# Editing an antibody against a Paenibacillus transglycosylase

Our target is a Paenibacillus transglycosylase, or possibly one domain of it: MKTHCDAGCQKAFEVESFKTVNLKDGIDKLCFECPHCQREYVAFYRDAEIRKLQARIRRVQRRFADPNDNHKDAAKKEAELKATIKEKMDELRARIEERERMPPSLEF

Our starting antibody Fv, with VH and VL each numbered sequentially: VH: DVQLVESGGGLVQPGGSRKLSCAASGFDFDEYQMHWVRQAPEMGLEWVAYISDDSDLKYYGDTVKGRFTISRDNPKNTLFLQMTSLRSEDTAMYYCARELDGFPIFTNGLAYWGQGTSVTVSS VL: NIMLTQSPSSLAVSAGERVTMSCKSTQSRSLLLGGRVVFAWYQQKPGQSPKLLIYWASMRYSGVPDRFTGSGSGTDFTLTINSVQPEDLAVYYCHQNYAPSTFGGGTKLEIK

Backbone model:
Amino acid sequence: MKTHCDAGCQKAFEVESFKTVNLKDGIDKLCFECPHCQREYVAFYRDAEIRKLQARIRRVQRRFADPNDNHKDAAKKEAELKATIKEKMDELRARIEERERMPPSLEF
Amino acid sequence: DVQLVESGGGLVQPGGSRKLSCAASGFDFDEYQMHWVRQAPEMGLEWVAYISDDSDLKYYGDTVKGRFTISRDNPKNTLFLQMTSLRSEDTAMYYCARELDGFPIFTNGLAYWGQGTSVTVSS
Amino acid sequence: NIMLTQSPSSLAVSAGERVTMSCKSTQSRSLLLGGRVVFAWYQQKPGQSPKLLIYWASMRYSGVPDRFTGSGSGTDFTLTINSVQPEDLAVYYCHQNYAPSTFGGGTKLEIK
């Protein structure tokens, strides 16, 4: 994954690993670092609701592996879940960081 | 800490049956997709079966289809593999494995593995 | 079924050397989830269960040393160990988890 160190050294870099950090109240965060200046970035935060939505989207995504499944229906459900997860993640991030932000530039 | 402990292995005759268990702890078991993977003596890894977190999806390797059934009891944090019509080639160490933590997209790396339980099918 | 062919089947090197091993798929994964290849590498030390090293072909799992590098796309994937350590004695397996899930035959790494 390629990104840019916008809040640090301003260099482009490749994300080669993630770290999960447990927080309070069943919340965790997924982090990565700039290899040049060690600036930490939060990709996203998760609570229990978001983890359940992620489990659901993984089930939907697995349907594409079955050639006999209805892939058009699976694609529709995947798109709906992606939008809901993004909305919930944006809301949680804003609450934790006490400001509204665009989601991280990484595409998963 | 995440822990997976397999049990129920042992010696069984060809054509026999055996039910393996995997006890899970240290995580919310009902949020994770689970696998069975086996390894015959001095051989490589062979994927056996997959089950979704809600049991709605189950997939099997070609060598075990129709003979093995994966299931789970989420309230008891337990994964199962029911084996029937056992053959000598089913002799292996059987591992349960948990998929990597949920990203917004499908990863399917197997992040945690148990220590395994041995099944020997011998006449 | 997607078959994975690993090479070499075994090799022996001295500590500090660079090691490269290959895994080739019989077909590429045409339904990439969000553009990510569902492809992983595992390390199995003698007498131990496998451990995840790399997922999405190139992403290191938490706690994996940076001497381990995964690369490749399409049908050709590579695991590289930039400076082999004595504790890297293991069999290394590649894995695709699209459908049905399959493992490669393994590459046995020995340290002289």

Let's look at the site. A target helix presents Arg58, Arg59, Gln61 and Arg62, followed by Phe64 and Ala65. Nearby strands carry Leu30, Phe44 and Arg46, and another patch runs from Val15 to Phe18.

Every structure and outcome here comes from prediction, and no binding has been measured. Each mutant is built on the best design so far, which I call the parent sequence.

## 1. VL Arg36 and Ala99

We begin with VL p.Arg36Ile and p.Ala99Met. Arg36 only grazes target Met1, while Ala99, in CDR-L3, rests against target Ala65. The pair is expected to weaken binding greatly. No reliable pose emerges, so we have no new contacts to inspect. Methionine may be too long here, though losing the arginine could also matter.

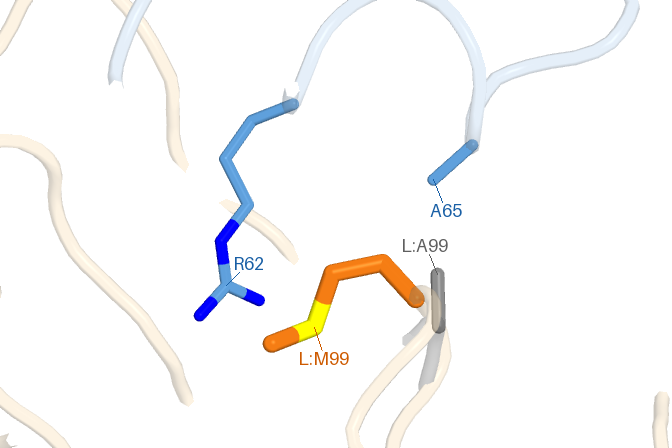
VL p.Ala99Met beside target Arg62 and Ala65, with the old side chain gray, the new one orange and target residues blue. The close-ups each come from a single predicted structure, whose polar contacts are dashed; the description keeps to bonds found in a majority of the models.

## 2. VH Gly102 and VL Met59

Next come VH p.Gly102Lys and VL p.Met59Tyr. The glycine makes a backbone hydrogen bond to target Arg46, and the methionine lies along target Val15 to Phe18. Benchmarked against the parent sequence, this mutant ranks far lower for predicted binding. Its placement is uncertain. Lysine would bring positive charge toward Arg46, and tyrosine may fit less easily than flexible methionine.

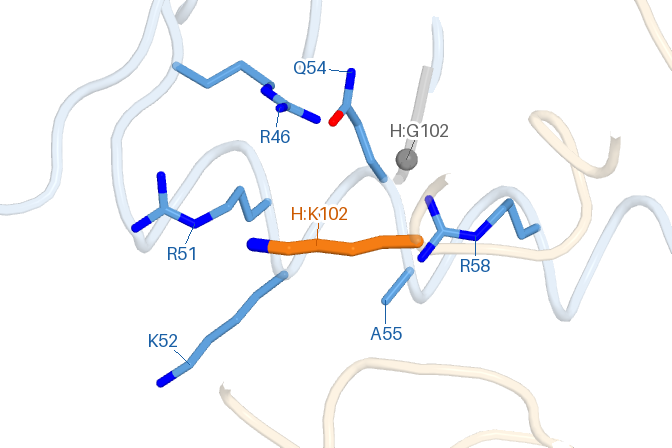
VH p.Gly102Lys, laid onto the earlier pose, with target Arg46, Gln54 and Arg58.

## 3. VH Asp101 and VL Arg60

Now take VH p.Asp101Ile and VL p.Arg60Phe. Asp101 forms a salt bridge with target Arg46 but sits near the like-charged target Asp28. Arg60 holds target Glu16 through both charge and backbone. Here the edits lower predicted binding.

Ile101 makes a backbone hydrogen bond to Arg46 and meets target Gln54. Phe60 keeps the backbone bond and leans on target Glu16 and Ser17. The new packing probably cannot repay the lost salt bridges.

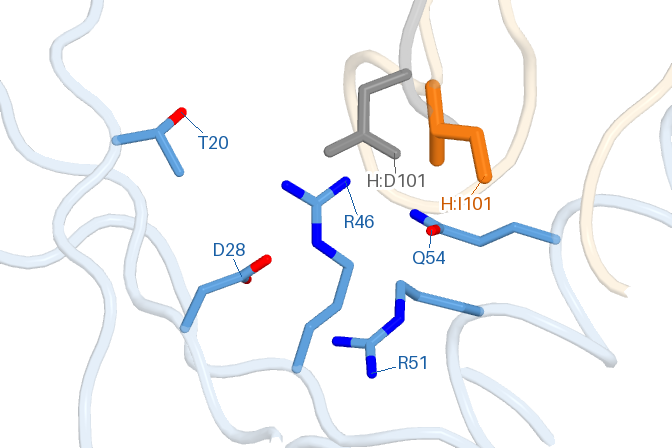
VH p.Asp101Ile with target Asp28, Arg46 and Gln54.

## 4. VL Tyr55 and Arg60

This mutant combines VL p.Tyr55Asp and p.Arg60Tyr. Framework Tyr55 brushes target Phe18, and Arg60, in CDR-L2, pairs with target Glu16. In the model it behaves as a severely compromised binder, without a dependable pose. Tyrosine cannot replace arginine's charge, and aspartate may be a poor neighbor for Phe18.

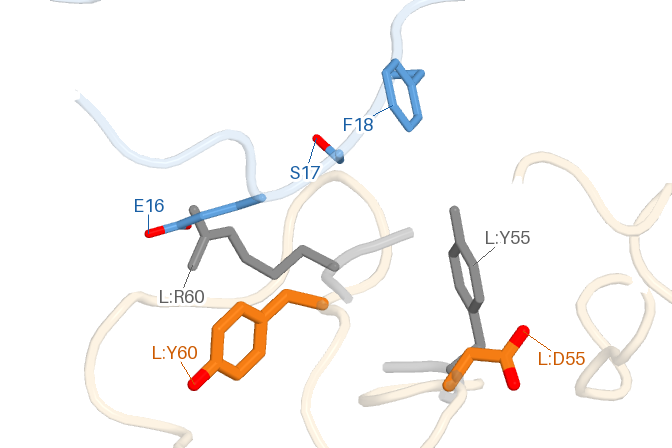
VL p.Tyr55Asp and p.Arg60Tyr with target Glu16, Ser17 and Phe18.

## 5. VH Ser52 and VL Arg60

Consider VH p.Ser52Tyr with VL p.Arg60His. The small CDR-H2 serine sits against target Arg59, and Arg60 again starts out paired with target Glu16. Predicted binding deteriorates sharply, and the complex has no trustworthy arrangement. Tyrosine may crowd the helix, while histidine, short and mostly neutral, is an unlikely substitute in a salt bridge.

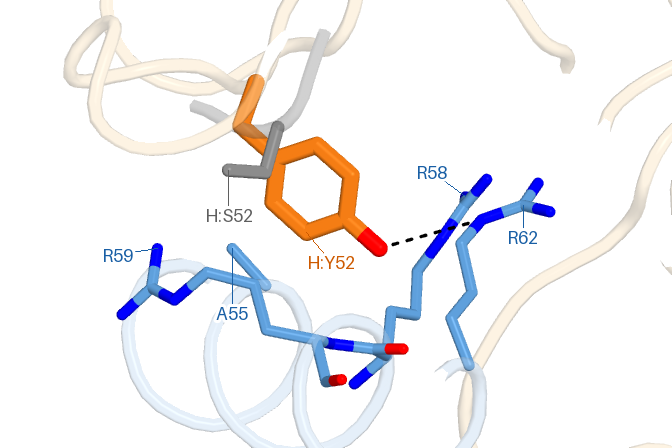
VH p.Ser52Tyr with target Ala55, Arg58, Arg59 and Arg62.

## 6. VH Glu31 and Phe103

We turn to VH p.Glu31Val and p.Phe103Leu. Glu31 makes a backbone hydrogen bond to target Arg58, and Phe103, in CDR-H3, covers target Leu30 and Phe44. Seemingly, the mutant's predicted affinity is about that of the parent sequence, which we keep.

Val31 retains the backbone bond and touches target Lys52. Leu103 keeps the hydrophobic partners, adds target Phe18 and makes a backbone hydrogen bond to target Gln54. Elsewhere, VL Tyr98 loses its bond to target Phe64. Leucine appears able to do the ring's nonpolar job.

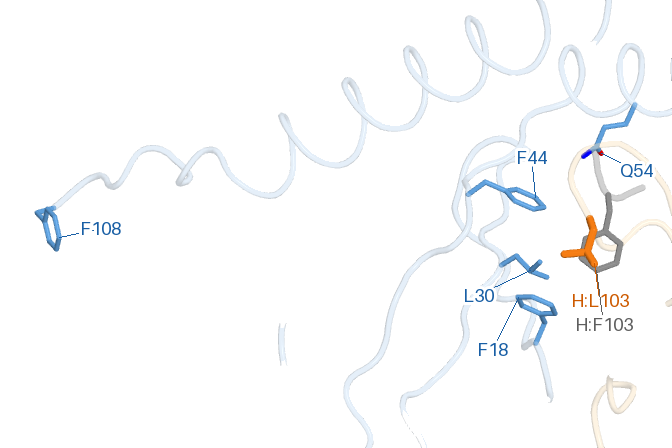
VH p.Phe103Leu with target Phe18, Leu30, Phe44 and Gln54.

## 7. VH Tyr50 and VL Tyr98

Here we have VH p.Tyr50Asn and VL p.Tyr98Phe. Tyr50 lies against target Arg62. Tyr98 contacts target Ala65 and hydrogen-bonds to the backbone of target Phe64. Together, the edits are expected to improve binding, and both enter the parent sequence.

Asn50 hardly reaches Arg62, and Phe98 keeps only the Ala65 packing. But VH Glu31 gains a salt bridge with target Lys52, and VL Ala99 bonds backbone to backbone with Ala65. VH Phe103 gains a backbone bond to target Arg58 while leaving target Phe44. Perhaps the trimmed side chains let the loops settle, though we cannot credit either edit alone.

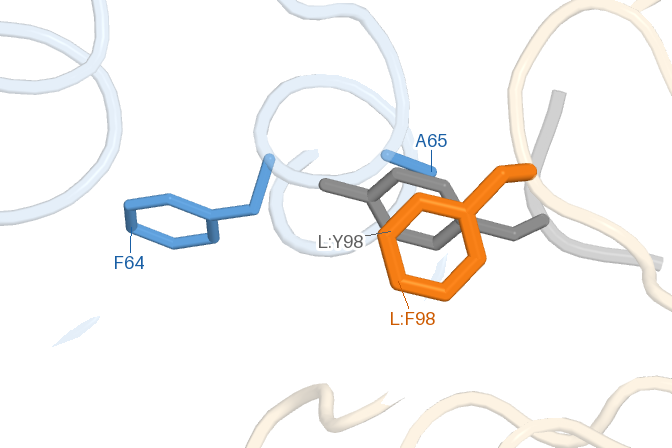
VL p.Tyr98Phe with target Phe64 and Ala65.

## 8. VL Trp56 and Ala99

Next are VL p.Trp56Phe and p.Ala99Arg. Trp56 skims target Phe18, while Ala99 has its backbone bond to target Ala65 and packs against target Asp66. Against the parent sequence, this mutant ranks far lower for predicted binding, with no convincing pose. Although Asp66 offers an opposite charge, arginine may be too long, and the basic helix is close. The smaller ring at 56 could contribute too.

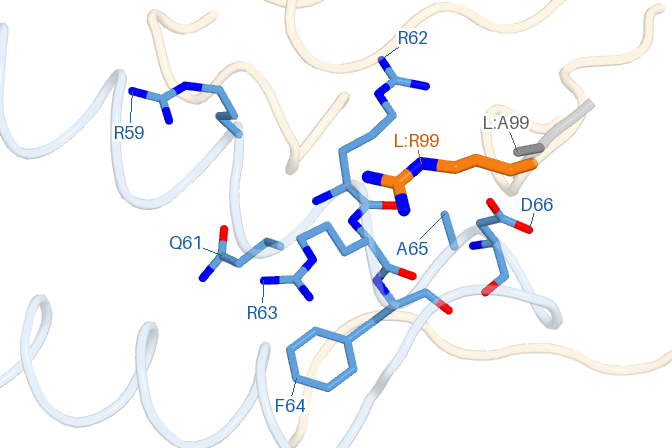
VL p.Ala99Arg, laid onto the earlier pose, with target Arg62, Ala65 and Asp66.

## 9. VH Tyr59 and VL Tyr55

Now we try VH p.Tyr59Pro and VL p.Tyr55Pro. Tyr59 spans target Arg62 and Asp66, hydrogen-bonding to the latter, and Tyr55 lightly touches target Phe18. Here the edits lower predicted binding drastically, leaving the pose unresolved. Proline removes the aromatic surface and a backbone hydrogen-bond donor, so either site could be distorted.

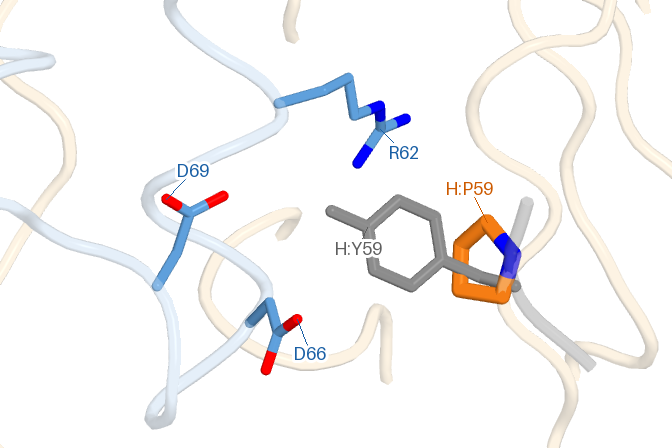
VH p.Tyr59Pro with target Arg62, Asp66 and Asp69.

## 10. VH Phe103 and VL Ala99

Take VH p.Phe103Ile with VL p.Ala99Gly. Phe103 now covers target Phe18 and Leu30, with a backbone bond to target Arg58, and Ala99 engages target Ala65 and Asp66. The modelled mutant behaves as a compromised binder.

Ile103 keeps the packing but loses the backbone bond. Gly99 makes only glancing contact with target Arg62 and Ala65. Glycine may loosen CDR-L3, and isoleucine's branching near the backbone may suit CDR-H3 less than leucine's shape does.

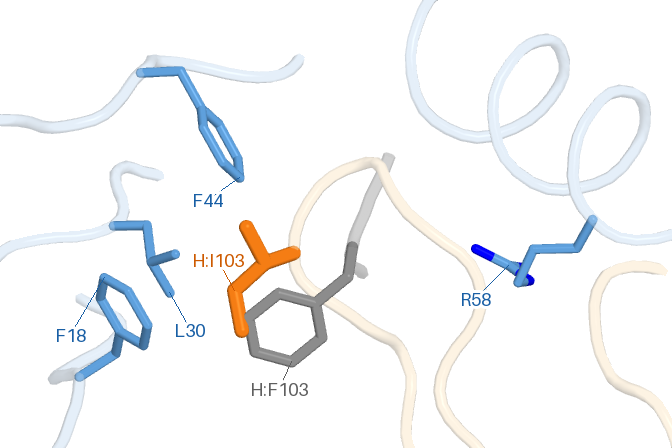
VH p.Phe103Ile with target Phe18, Leu30, Phe44 and Arg58.

## 11. VH Gln33 and Glu99

VH p.Gln33Asn and p.Glu99Asp each shorten a side chain by one carbon. Gln33 hydrogen-bonds to target Arg62 and the backbone of target Arg58, while Glu99 forms a salt bridge with Arg62. Predicted binding deteriorates severely, and no credible complex results. The chemical groups are unchanged, so the likely problem is reach.

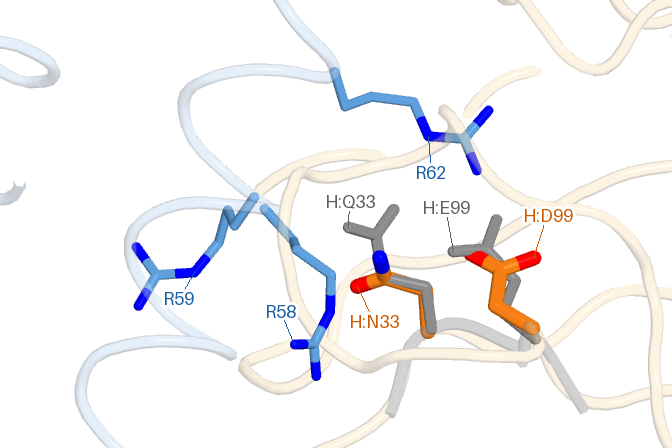
VH p.Gln33Asn and p.Glu99Asp, laid onto the earlier pose, with target Arg58, Arg59 and Arg62.

## 12. VL Met59 and Phe98

We move to VL p.Met59Arg and p.Phe98Leu. Met59 covers target Val15 to Phe18, and Phe98 rests on target Ala65. Seemingly, the mutant's predicted affinity is far below that of the parent sequence. Without a settled pose we can only suggest reasons: arginine puts charge where a nonpolar chain fits, and leucine lacks the ring's flat face.

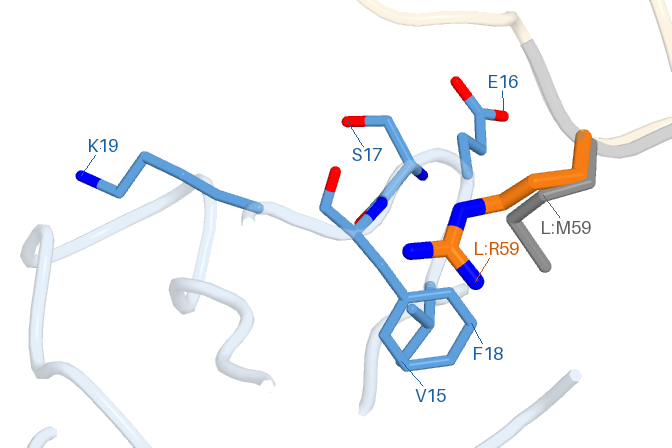
VL p.Met59Arg, laid onto the earlier pose, with target Val15 through Lys19.

## 13. VH Asp54 and VL Ala99

Now consider VH p.Asp54Asn and VL p.Ala99Val. Asp54 packs against target Arg59 and forms a salt bridge with it. Ala99 bonds to the backbone of target Ala65 and touches target Asp66. The pair is expected to improve binding, and we carry both edits forward.

Asn54 gives up the salt bridge but stays against Arg59, which VH Asp53 still pairs with. Val99 keeps alanine's contacts and adds packing on Ala65. Valine plausibly fills a small space without the length of methionine or arginine, although these edits are not tested separately.

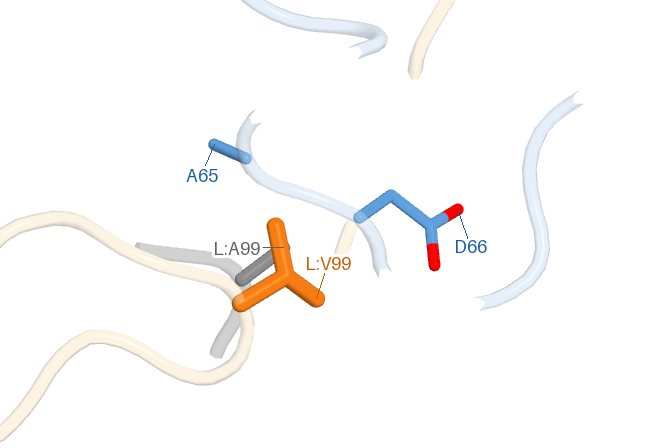
VL p.Ala99Val with target Ala65 and Asp66.

## 14. VH Tyr59 and Phe106

Next come VH p.Tyr59His and p.Phe106Asn. Tyr59 lies across target Arg62 and Asp66, and Phe106 against target Gln61. Benchmarked against the parent sequence, this mutant ranks lower for predicted binding.

His59 hydrogen-bonds to Asp66, and Asn106 makes a backbone hydrogen bond to Gln61, but the packing at both sites disappears. Broad aromatic cover seems worth more here than these polar contacts.

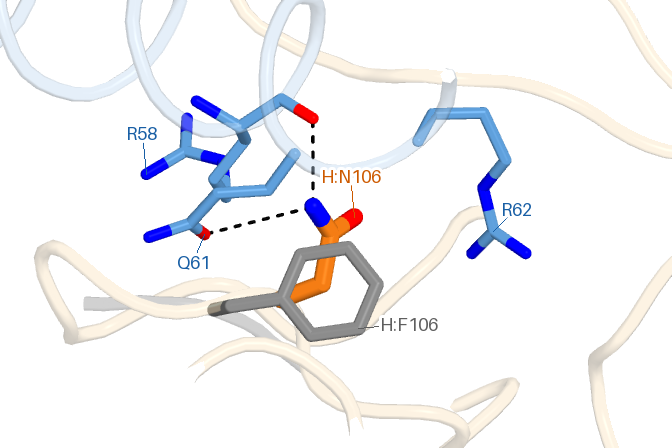
VH p.Phe106Asn with target Arg58, Gln61 and Arg62.

## 15. VH Asn54 and Asp101

This mutant carries VH p.Asn54Glu and p.Asp101Ser. Asn54 touches target Arg59, and Asp101 pairs with target Arg46. Here the edits lower predicted binding substantially.

Glu54 and VH Asp56 both gain salt bridges to Arg59, but Ser101 leaves Arg46 and merely grazes target Arg58. VH Glu31 loses its backbone bond to Arg58, and VL Met59 slips off target Val15 and Ser17. Extra charge around Arg59 apparently cannot make up for these losses.

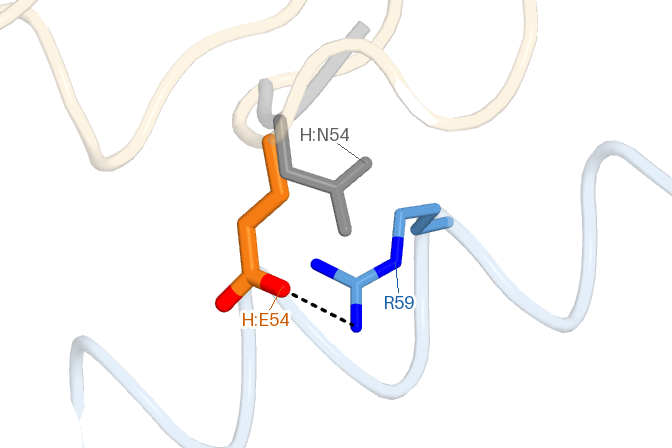
VH p.Asn54Glu with target Arg59.

## 16. VH Glu99 and Phe103

Take VH p.Glu99Asp with p.Phe103Tyr. Glu99 pairs with target Arg62, and Phe103 sits on target Leu30. The mutant is predicted to behave as a badly compromised binder.

Asp99 finds no stable partner, and Tyr103 lands on target Met89 in a changed pose. VH Gln33 gains packing on Arg62, while VH Asp53 loses packing on target Arg59. Aspartate again looks too short, and tyrosine's hydroxyl may be unwelcome in the nonpolar patch.

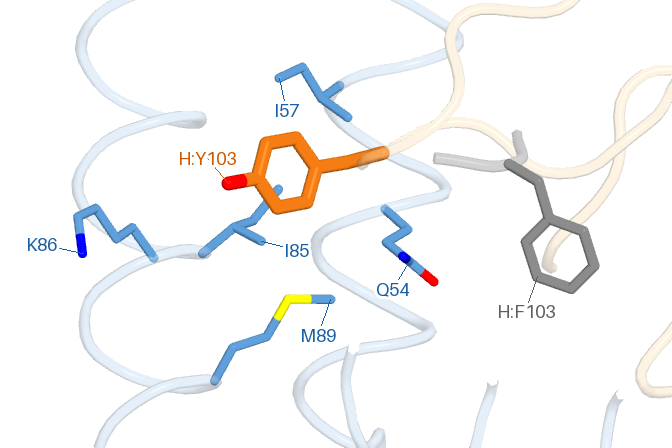
VH p.Phe103Tyr, with the old binder laid onto the new pose, near target Ile85, Lys86 and Met89.

## What this target wants

Our best design is mutant 13, carrying VH p.Tyr50Asn and p.Asp54Asn with VL p.Tyr98Phe and p.Ala99Val. Its predicted binding is far better than the start's, and its modelled interface is confident.

Its sequence is: VH: DVQLVESGGGLVQPGGSRKLSCAASGFDFDEYQMHWVRQAPEMGLEWVANISDNSDLKYYGDTVKGRFTISRDNPKNTLFLQMTSLRSEDTAMYYCARELDGFPIFTNGLAYWGQGTSVTVSS VL: NIMLTQSPSSLAVSAGERVTMSCKSTQSRSLLLGGRVVFAWYQQKPGQSPKLLIYWASMRYSGVPDRFTGSGSGTDFTLTINSVQPEDLAVYYCHQNFVPSTFGGGTKLEIK

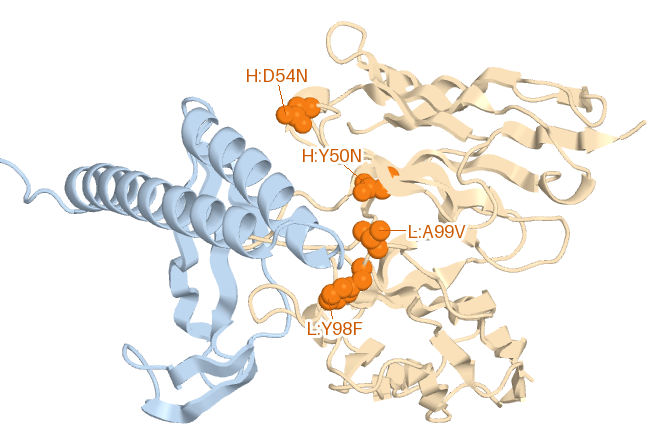
The final complex, with the target pale blue, the binder pale orange and the side chains that differ from the start as orange spheres.

Because the edits come in pairs, preferences at single positions remain inferences. The predictions favor polar partners long enough to reach target Arg62, namely VH Gln33 and Glu99, supported by VL Asn97. They favor opposite charges at VH Asp101 for target Arg46 and VL Arg60 for target Glu16. VH Asp30 and Glu31 meet target Lys52, and VH Asp53 meets target Arg59, where neighboring VH 54 can be neutral.

For packing, they favor phenylalanine or leucine at VH 103 over target Leu30, aromatic rings at VH Tyr59 and Phe106 along the helix, and flexible VL Met59 across target Val15 to Phe18. Near target Ala65, they favor phenylalanine at VL 98 and compact valine at VL 99, accompanied by asparagine at VH 50.

They argue against shortening the partners of Arg62, removing the salt bridges to Arg46 or Glu16, and putting proline at VH 59 or VL 55. They also disfavor bulky side chains at VH 52 and 102, and either long side chains or glycine at VL 99.